# Mutating a nanobody against a DUF6883 protein

The target is a bacterial DUF6883 domain-containing protein.

Target sequence: MHIPNPDQARVERPKILEYLLNREHPDGQSKARFFEQCGFRRSQWRRLAEALRNQARRSEVTAVRESPHGTRYVVEGPIDTPTGNRPEVRTVWIIEQDQSEPGSRLVTAYPLSSSDR

Starting nanobody, numbered sequentially along the chain: QVQLVESGGGSVQAGGSLRLSCAASGYTSSIYTMGWFRQAPGKEREGVAALLTSDGSTYYADSVKGRFTVSLDNAKNTVYLQMNSLKPEDTALYYCAADDLNLGLSLFTDHYAYWGQGTQVTVSA

All structures and binding effects here are computed, and none has been tested experimentally.

## Trial 1: L101Y, D110Y

In the binder's CDR3, Leu101 packs on target Arg65, and Asp110 forms salt bridges with target Lys15 and Arg105. Does making both tyrosine raise, lower or preserve binding?

Prediction: It lowers it. No reliable pose emerges to explain why, and the starting design remains the running best.

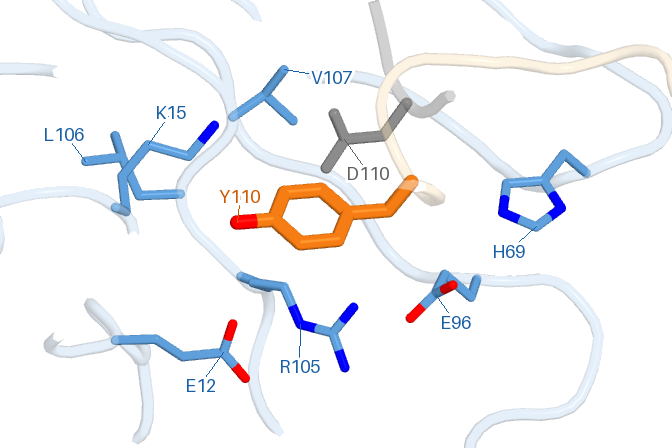
D110Y near target Lys15 and Arg105, with the old side chain gray, the new one orange and target residues blue. The close-ups each come from a single predicted structure, whose polar contacts are dashed; the text goes by what most predictions agree on, which may be fewer bonds.

## Trial 2: L101Y, H111Y

Binder Leu101 lies against target Arg65, and CDR3's His111 against target Tyr19 and Val107. Do tyrosines here affect binding?

Prediction: They seem to: binding weakens. Tyr101 additionally reaches target Val74 and Arg90, and Tyr111 hydrogen-bonds to target Tyr19 and Thr108. Lost backbone hydrogen bonds with target Val107 and Lys31 may outweigh these gains.

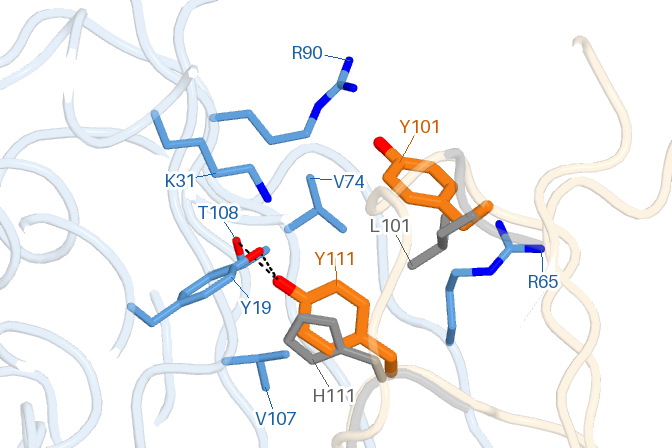
H111Y and L101Y near target Tyr19, Arg65 and Val107.

## Trial 3: L101Y, Y112F

Binder Leu101 contacts target Arg65, while CDR3's Tyr112 only grazes target His69 and Arg72. Are these mutations likely to strengthen binding?

Prediction: Yes, and both carry forward. Tyr101 stays on Arg65, and Phe112 remains peripheral. The benefit may be indirect: binder Asp100 gains a salt bridge with Arg65, and binder Leu103 reaches target Val92.

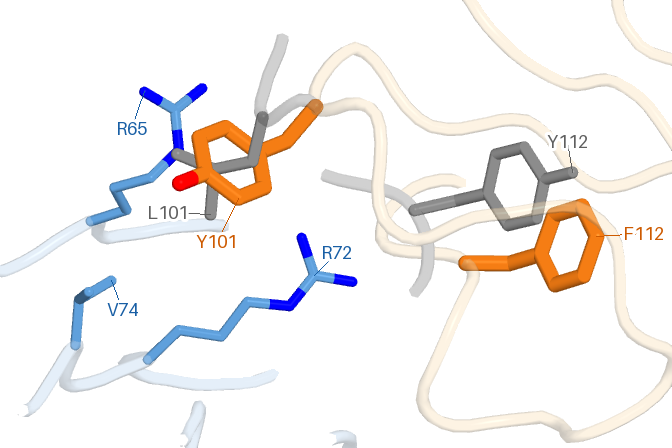
L101Y and Y112F near target Arg65 and Arg72.

## Trial 4: Y59F, L105F, S106F

Binder Tyr59, in CDR2, rests on target His25 and Pro26. CDR3's Leu105 and Ser106 lightly brush the target around His25. Is binding better with three phenylalanines?

Prediction: No, it is far worse. The complex cannot be modeled confidently, leaving the cause unclear.

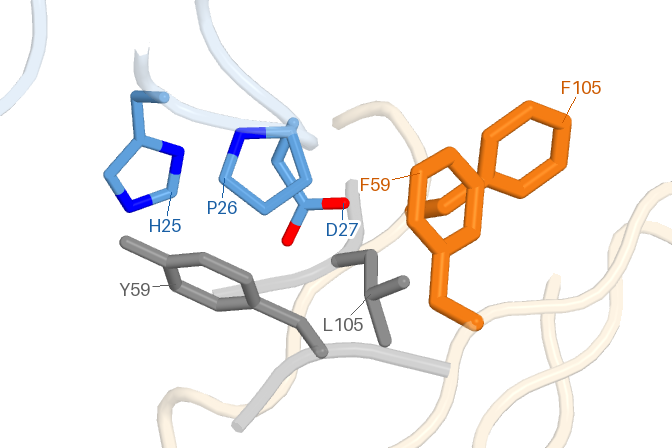
L105F and Y59F near target His25, Pro26 and Asp27.

## Trial 5: D110Y, A113Y

Binder Asp110 pairs with target Lys15 and Arg105, while CDR3's Ala113 scarcely meets the target loop around His69. Are tyrosines here beneficial, detrimental or neutral?

Prediction: Highly beneficial, and both join the running best. The pose shifts: Tyr110 packs on target Ile94 and hydrogen-bonds to Arg105, Tyr113 lies on target Arg65, and binder Tyr59 loses its contacts. Rings covering nonpolar surface, including arginine's long stem, plausibly repay the lost salt bridges.

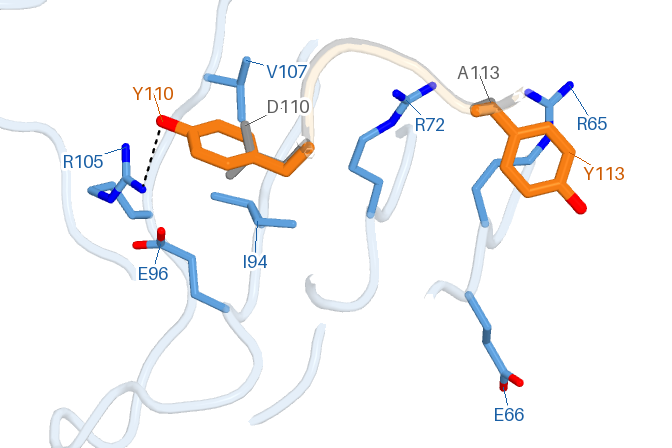
D110Y and A113Y near target Arg65, Ile94 and Arg105, with the old binder laid onto the new pose.

## Trial 6: D99Y, Y101W

In CDR3, Asp99 forms a salt bridge with target Arg72, and Tyr101 packs on target Val74 and Arg90. Are these mutations bad news for binding?

Prediction: Yes, very bad. No dependable pose results. The lost charge pair or tryptophan's bulk could be responsible.

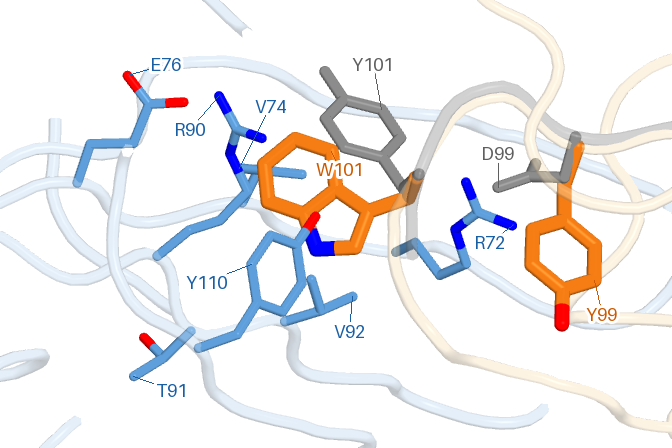
Y101W and D99Y near target Arg72, Val74 and Arg90, with the variant laid onto the earlier pose.

## Trial 7: F108Y, T109N, H111Y

In CDR3, Phe108 has no consistent partner, Thr109 hydrogen-bonds to target His69, and His111 packs on target Val107. Do these mutations raise, lower or preserve binding?

Prediction: They raise it, and all three are kept. Tyr108 stays unengaged, Asn109 retains His69, and Tyr111 adds a hydrogen bond to target Lys15. That bond may help, though H111Y belonged to a weaker design in trial 2, suggesting that context matters.

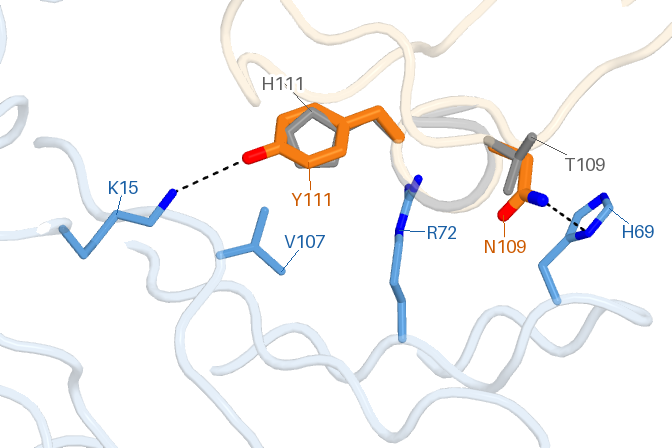
H111Y and T109N near target Lys15, His69 and Val107.

## Trial 8: Y101L, L103F, N109A

Binder Tyr101 covers target Arg65, Val74 and Arg90, binder Leu103 sits against target Arg72, Val92 and Val107, and binder Asn109 bonds to target His69. Do these mutations affect binding?

Prediction: They seem to: binding weakens sharply. Without a trustworthy pose, reduced packing, crowding and a lost hydrogen bond are all possible causes.

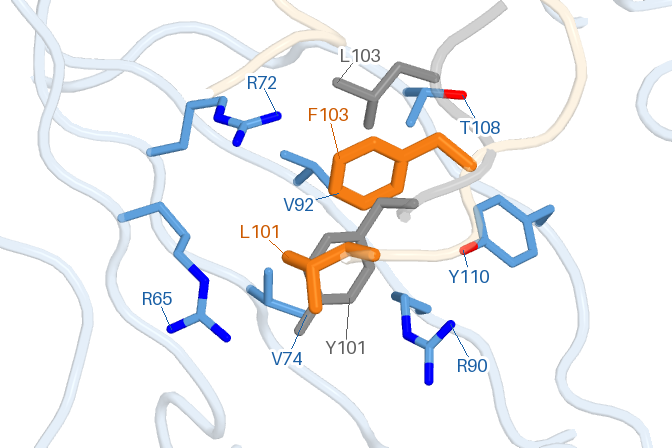
L103F and Y101L near target Arg65, Val74 and Val92.

## Trial 9: Y110D, Y113L

Binder Tyr110 contacts target Arg72, Ile94, Glu96 and Arg105, while binder Tyr113 rests on target Arg65. Are these mutations likely to strengthen binding?

Prediction: No, they weaken it greatly. The pose shifts, Asp110 regains salt bridges with target Lys15 and Arg105, and Leu113 reaches target Ser67. These apparently cannot replace the aromatic packing.

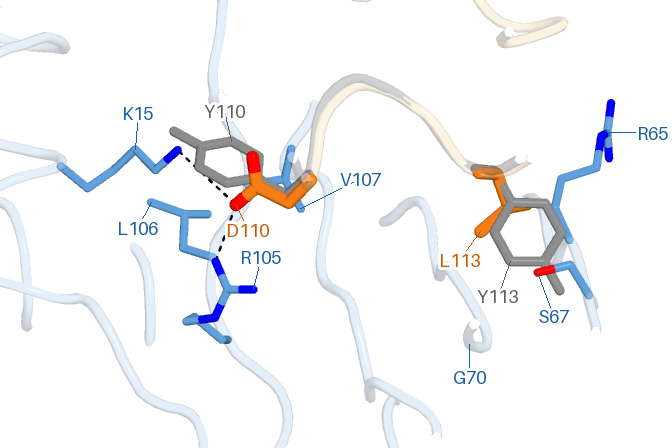
Y110D and Y113L near target Lys15, Arg65 and Arg105, with the old binder laid onto the new pose.

## Trial 10: Y101L, N102D, Y110D

Binder Tyr101 packs around target Val74, and binder Tyr110 on target Ile94 and Glu96. CDR3's Asn102 makes backbone hydrogen bonds with target Lys31 and the target's own Tyr110. Is binding better after these mutations?

Prediction: No, it is much worse. Asp102 pairs with Lys31 and Asp110 with target Arg105, but Leu101 hardly reaches the target and Asp110 sits near Glu96. Lost packing and like-charge repulsion probably dominate.

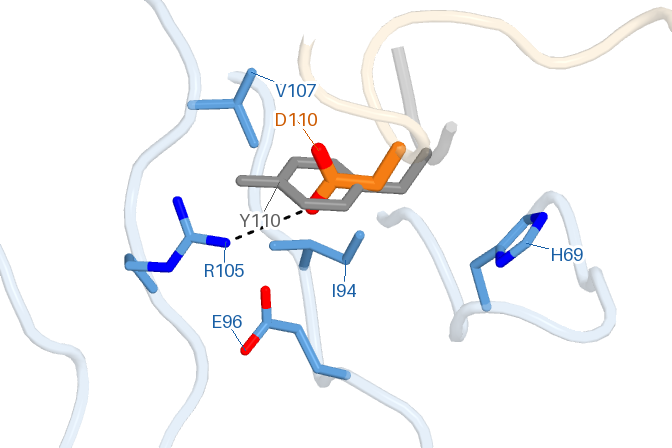
Y110D near target Ile94, Glu96 and Arg105.

## Trial 11: L105D, Y111N

Binder Leu105 packs on target Asp27, while binder Tyr111 engages target Lys15 and Val107. Are these mutations beneficial, detrimental or neutral?

Prediction: Strongly detrimental. Asp105 keeps a backbone hydrogen bond to Asp27 but loses the packing, and Asn111 loses both partners. The shorter, polar side chains seem to leave these surfaces uncovered.

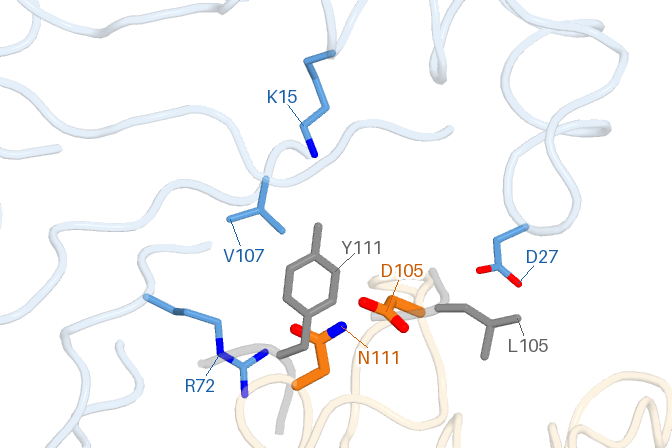
Y111N and L105D near target Lys15, Asp27 and Val107.

## Trial 12: Y113E, Y114Q

Binder Tyr113 lies on target Arg65, which its CDR3 neighbor Tyr114 only skims. Are these mutations bad news for binding?

Prediction: Yes, decidedly, and no convincing pose forms. Glutamate could in principle pair with arginine, but this site may prefer a ring.

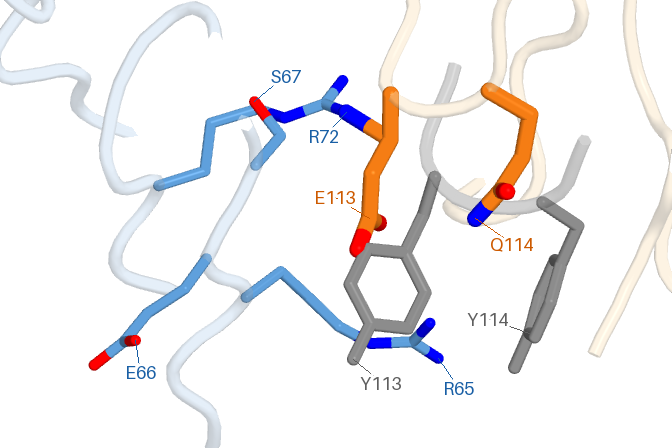
Y113E and Y114Q near target Arg65 and Glu66.

## Trial 13: L52Y, L105F

Binder Leu52, in CDR2, and Leu105 both pack on target Asp27. Do aromatic replacements raise, lower or preserve binding?

Prediction: They lower it. Both rings keep the same contacts, which leaves the decline unexplained.

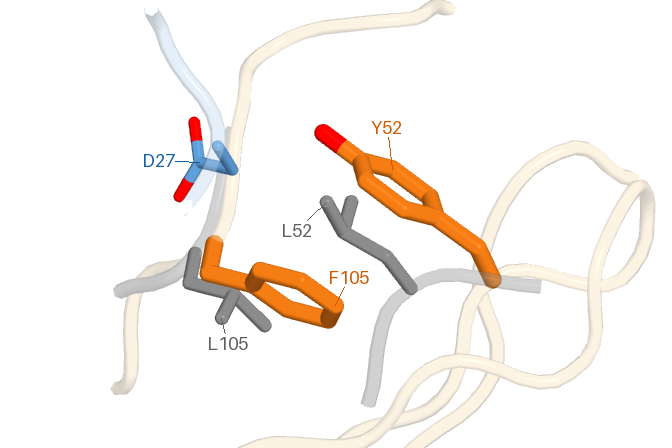
L105F and L52Y beside target Asp27.

## Trial 14: L103V, N109F, Y113Q

Binder Leu103 touches target Arg72, Val92 and Val107, binder Asn109 bonds to target His69, and binder Tyr113 packs on target Arg65. Do these mutations affect binding?

Prediction: They seem to: binding drops steeply. Val103 reaches only Val107, Phe109 touches His69 without the hydrogen bond, and Gln113 stays on Arg65. Binder Tyr110 and Tyr111 also lose hydrogen bonds, suggesting a looser loop fit.

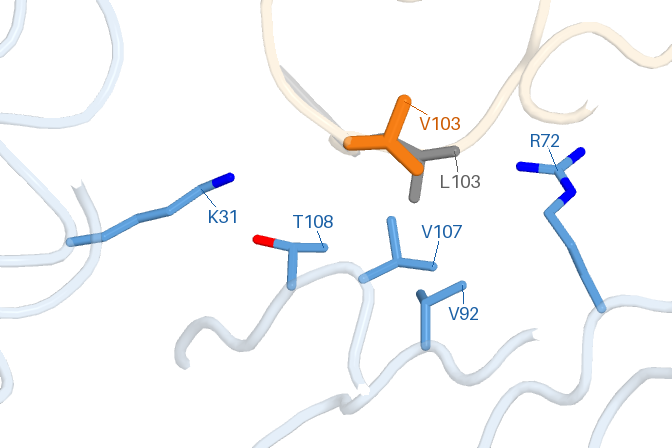
L103V near target Arg72, Val92 and Val107.

## Trial 15: L52I, Y113L

Binder Leu52 meets target Asp27, and binder Tyr113 meets target Arg65. Are these mutations likely to strengthen binding?

Prediction: No, they weaken it substantially. Both partners remain, so the contacts explain little. Leucine may cover arginine less well than a flat ring, though L52I could also contribute.

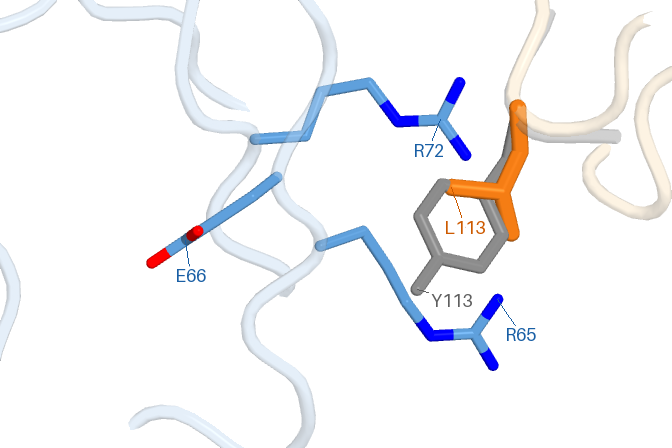
Y113L near target Arg65 and Glu66.

## Trial 16: N102D, Y113W

Binder Asn102 bonds through the backbone to target Lys31 and Tyr110, and binder Tyr113 rests on target Arg65. Is binding better after these mutations?

Prediction: No, it is worse. Asp102 adds a salt bridge with Lys31, and Trp113 extends to target Glu66. These added contacts do not account for the loss.

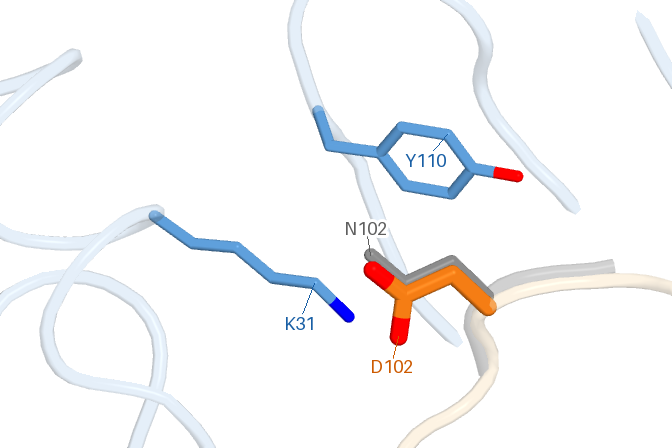
N102D beside target Lys31 and Tyr110.

## Trial 17: Y101R, Y113W

Binder Tyr101 and Tyr113 share target Arg65, and Tyr101 also touches target Val74 and Arg90. Are these mutations beneficial, detrimental or neutral?

Prediction: Severely detrimental, with no credible pose. Repulsion between Arg101 and the target's arginines is a plausible cause.

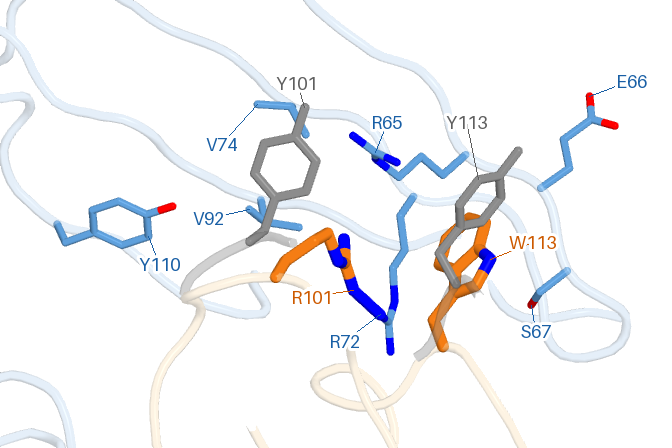
Y101R and Y113W near target Arg65 and Val74.

## Trial 18: D99E, D100R, Y110W

Binder Asp99 and Asp100 pair with target Arg72 and Arg65 respectively, and binder Tyr110 hydrogen-bonds to target Arg105. Are these mutations bad news for binding?

Prediction: Yes, very. Glu99 keeps its salt bridge, but Arg100 faces Arg65, probably replacing attraction with repulsion. Trp110 packs more widely yet loses Arg105, and binder Tyr111 loses its bond to target Lys15.

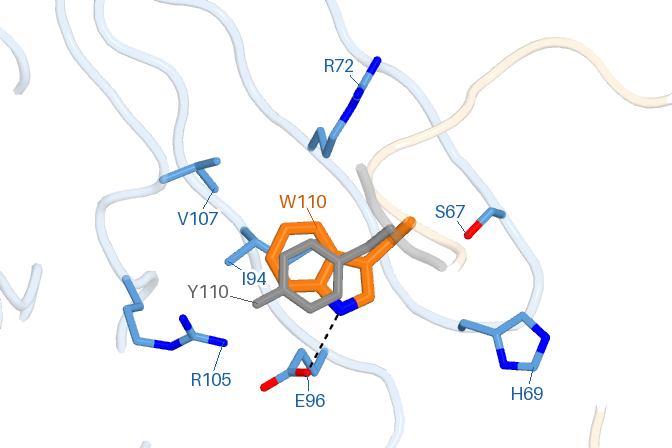
Y110W near target Ile94, Glu96 and Arg105.

## The final design

The best design comes from trial 7 and carries L101Y, F108Y, T109N, D110Y, H111Y, Y112F and A113Y. It is predicted to bind far better than the start, with a confidently modeled interface.

Final sequence: QVQLVESGGGSVQAGGSLRLSCAASGYTSSIYTMGWFRQAPGKEREGVAALLTSDGSTYYADSVKGRFTVSLDNAKNTVYLQMNSLKPEDTALYYCAADDYNLGLSLYNYYFYYWGQGTQVTVSA

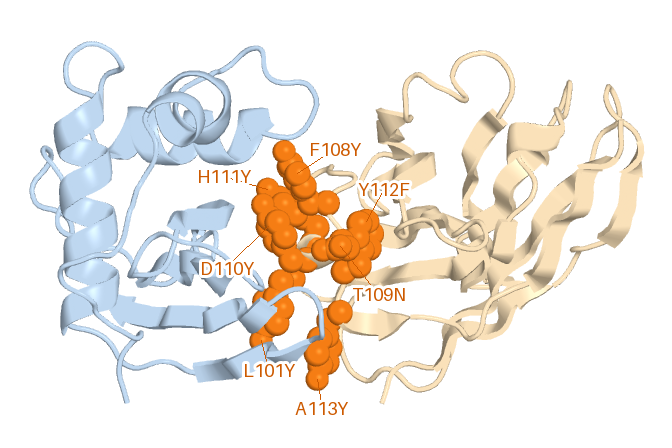
The final complex, with the target pale blue, the binder pale orange and side chains differing from the start as orange spheres.

## What this target wants

Since no mutation is tested alone, preferences at single positions are inferences. The predictions favor a CDR3 that lays tyrosines across the target's arginine-rich strands: Tyr101 on target Arg65, Val74 and Arg90, Tyr110 on target Ile94 and Arg105, Tyr111 on target Lys15 and Val107, and Tyr113 on target Arg65. Tyrosine offers both a broad packing face and a hydrogen-bonding tip.

They also favor acidic binder residues at 99 and 100, facing target Arg72 and Arg65. Leucine suits binder position 103, against target Val92 and Val107, and positions 52 and 105, beside target Asp27. Asparagine suits binder positions 102 and 109, near target Lys31 and His69.

The predictions discourage positive charge near target Arg65, shrinking the contacting tyrosines or enlarging them to tryptophan, and trading aromatic packing for salt bridges.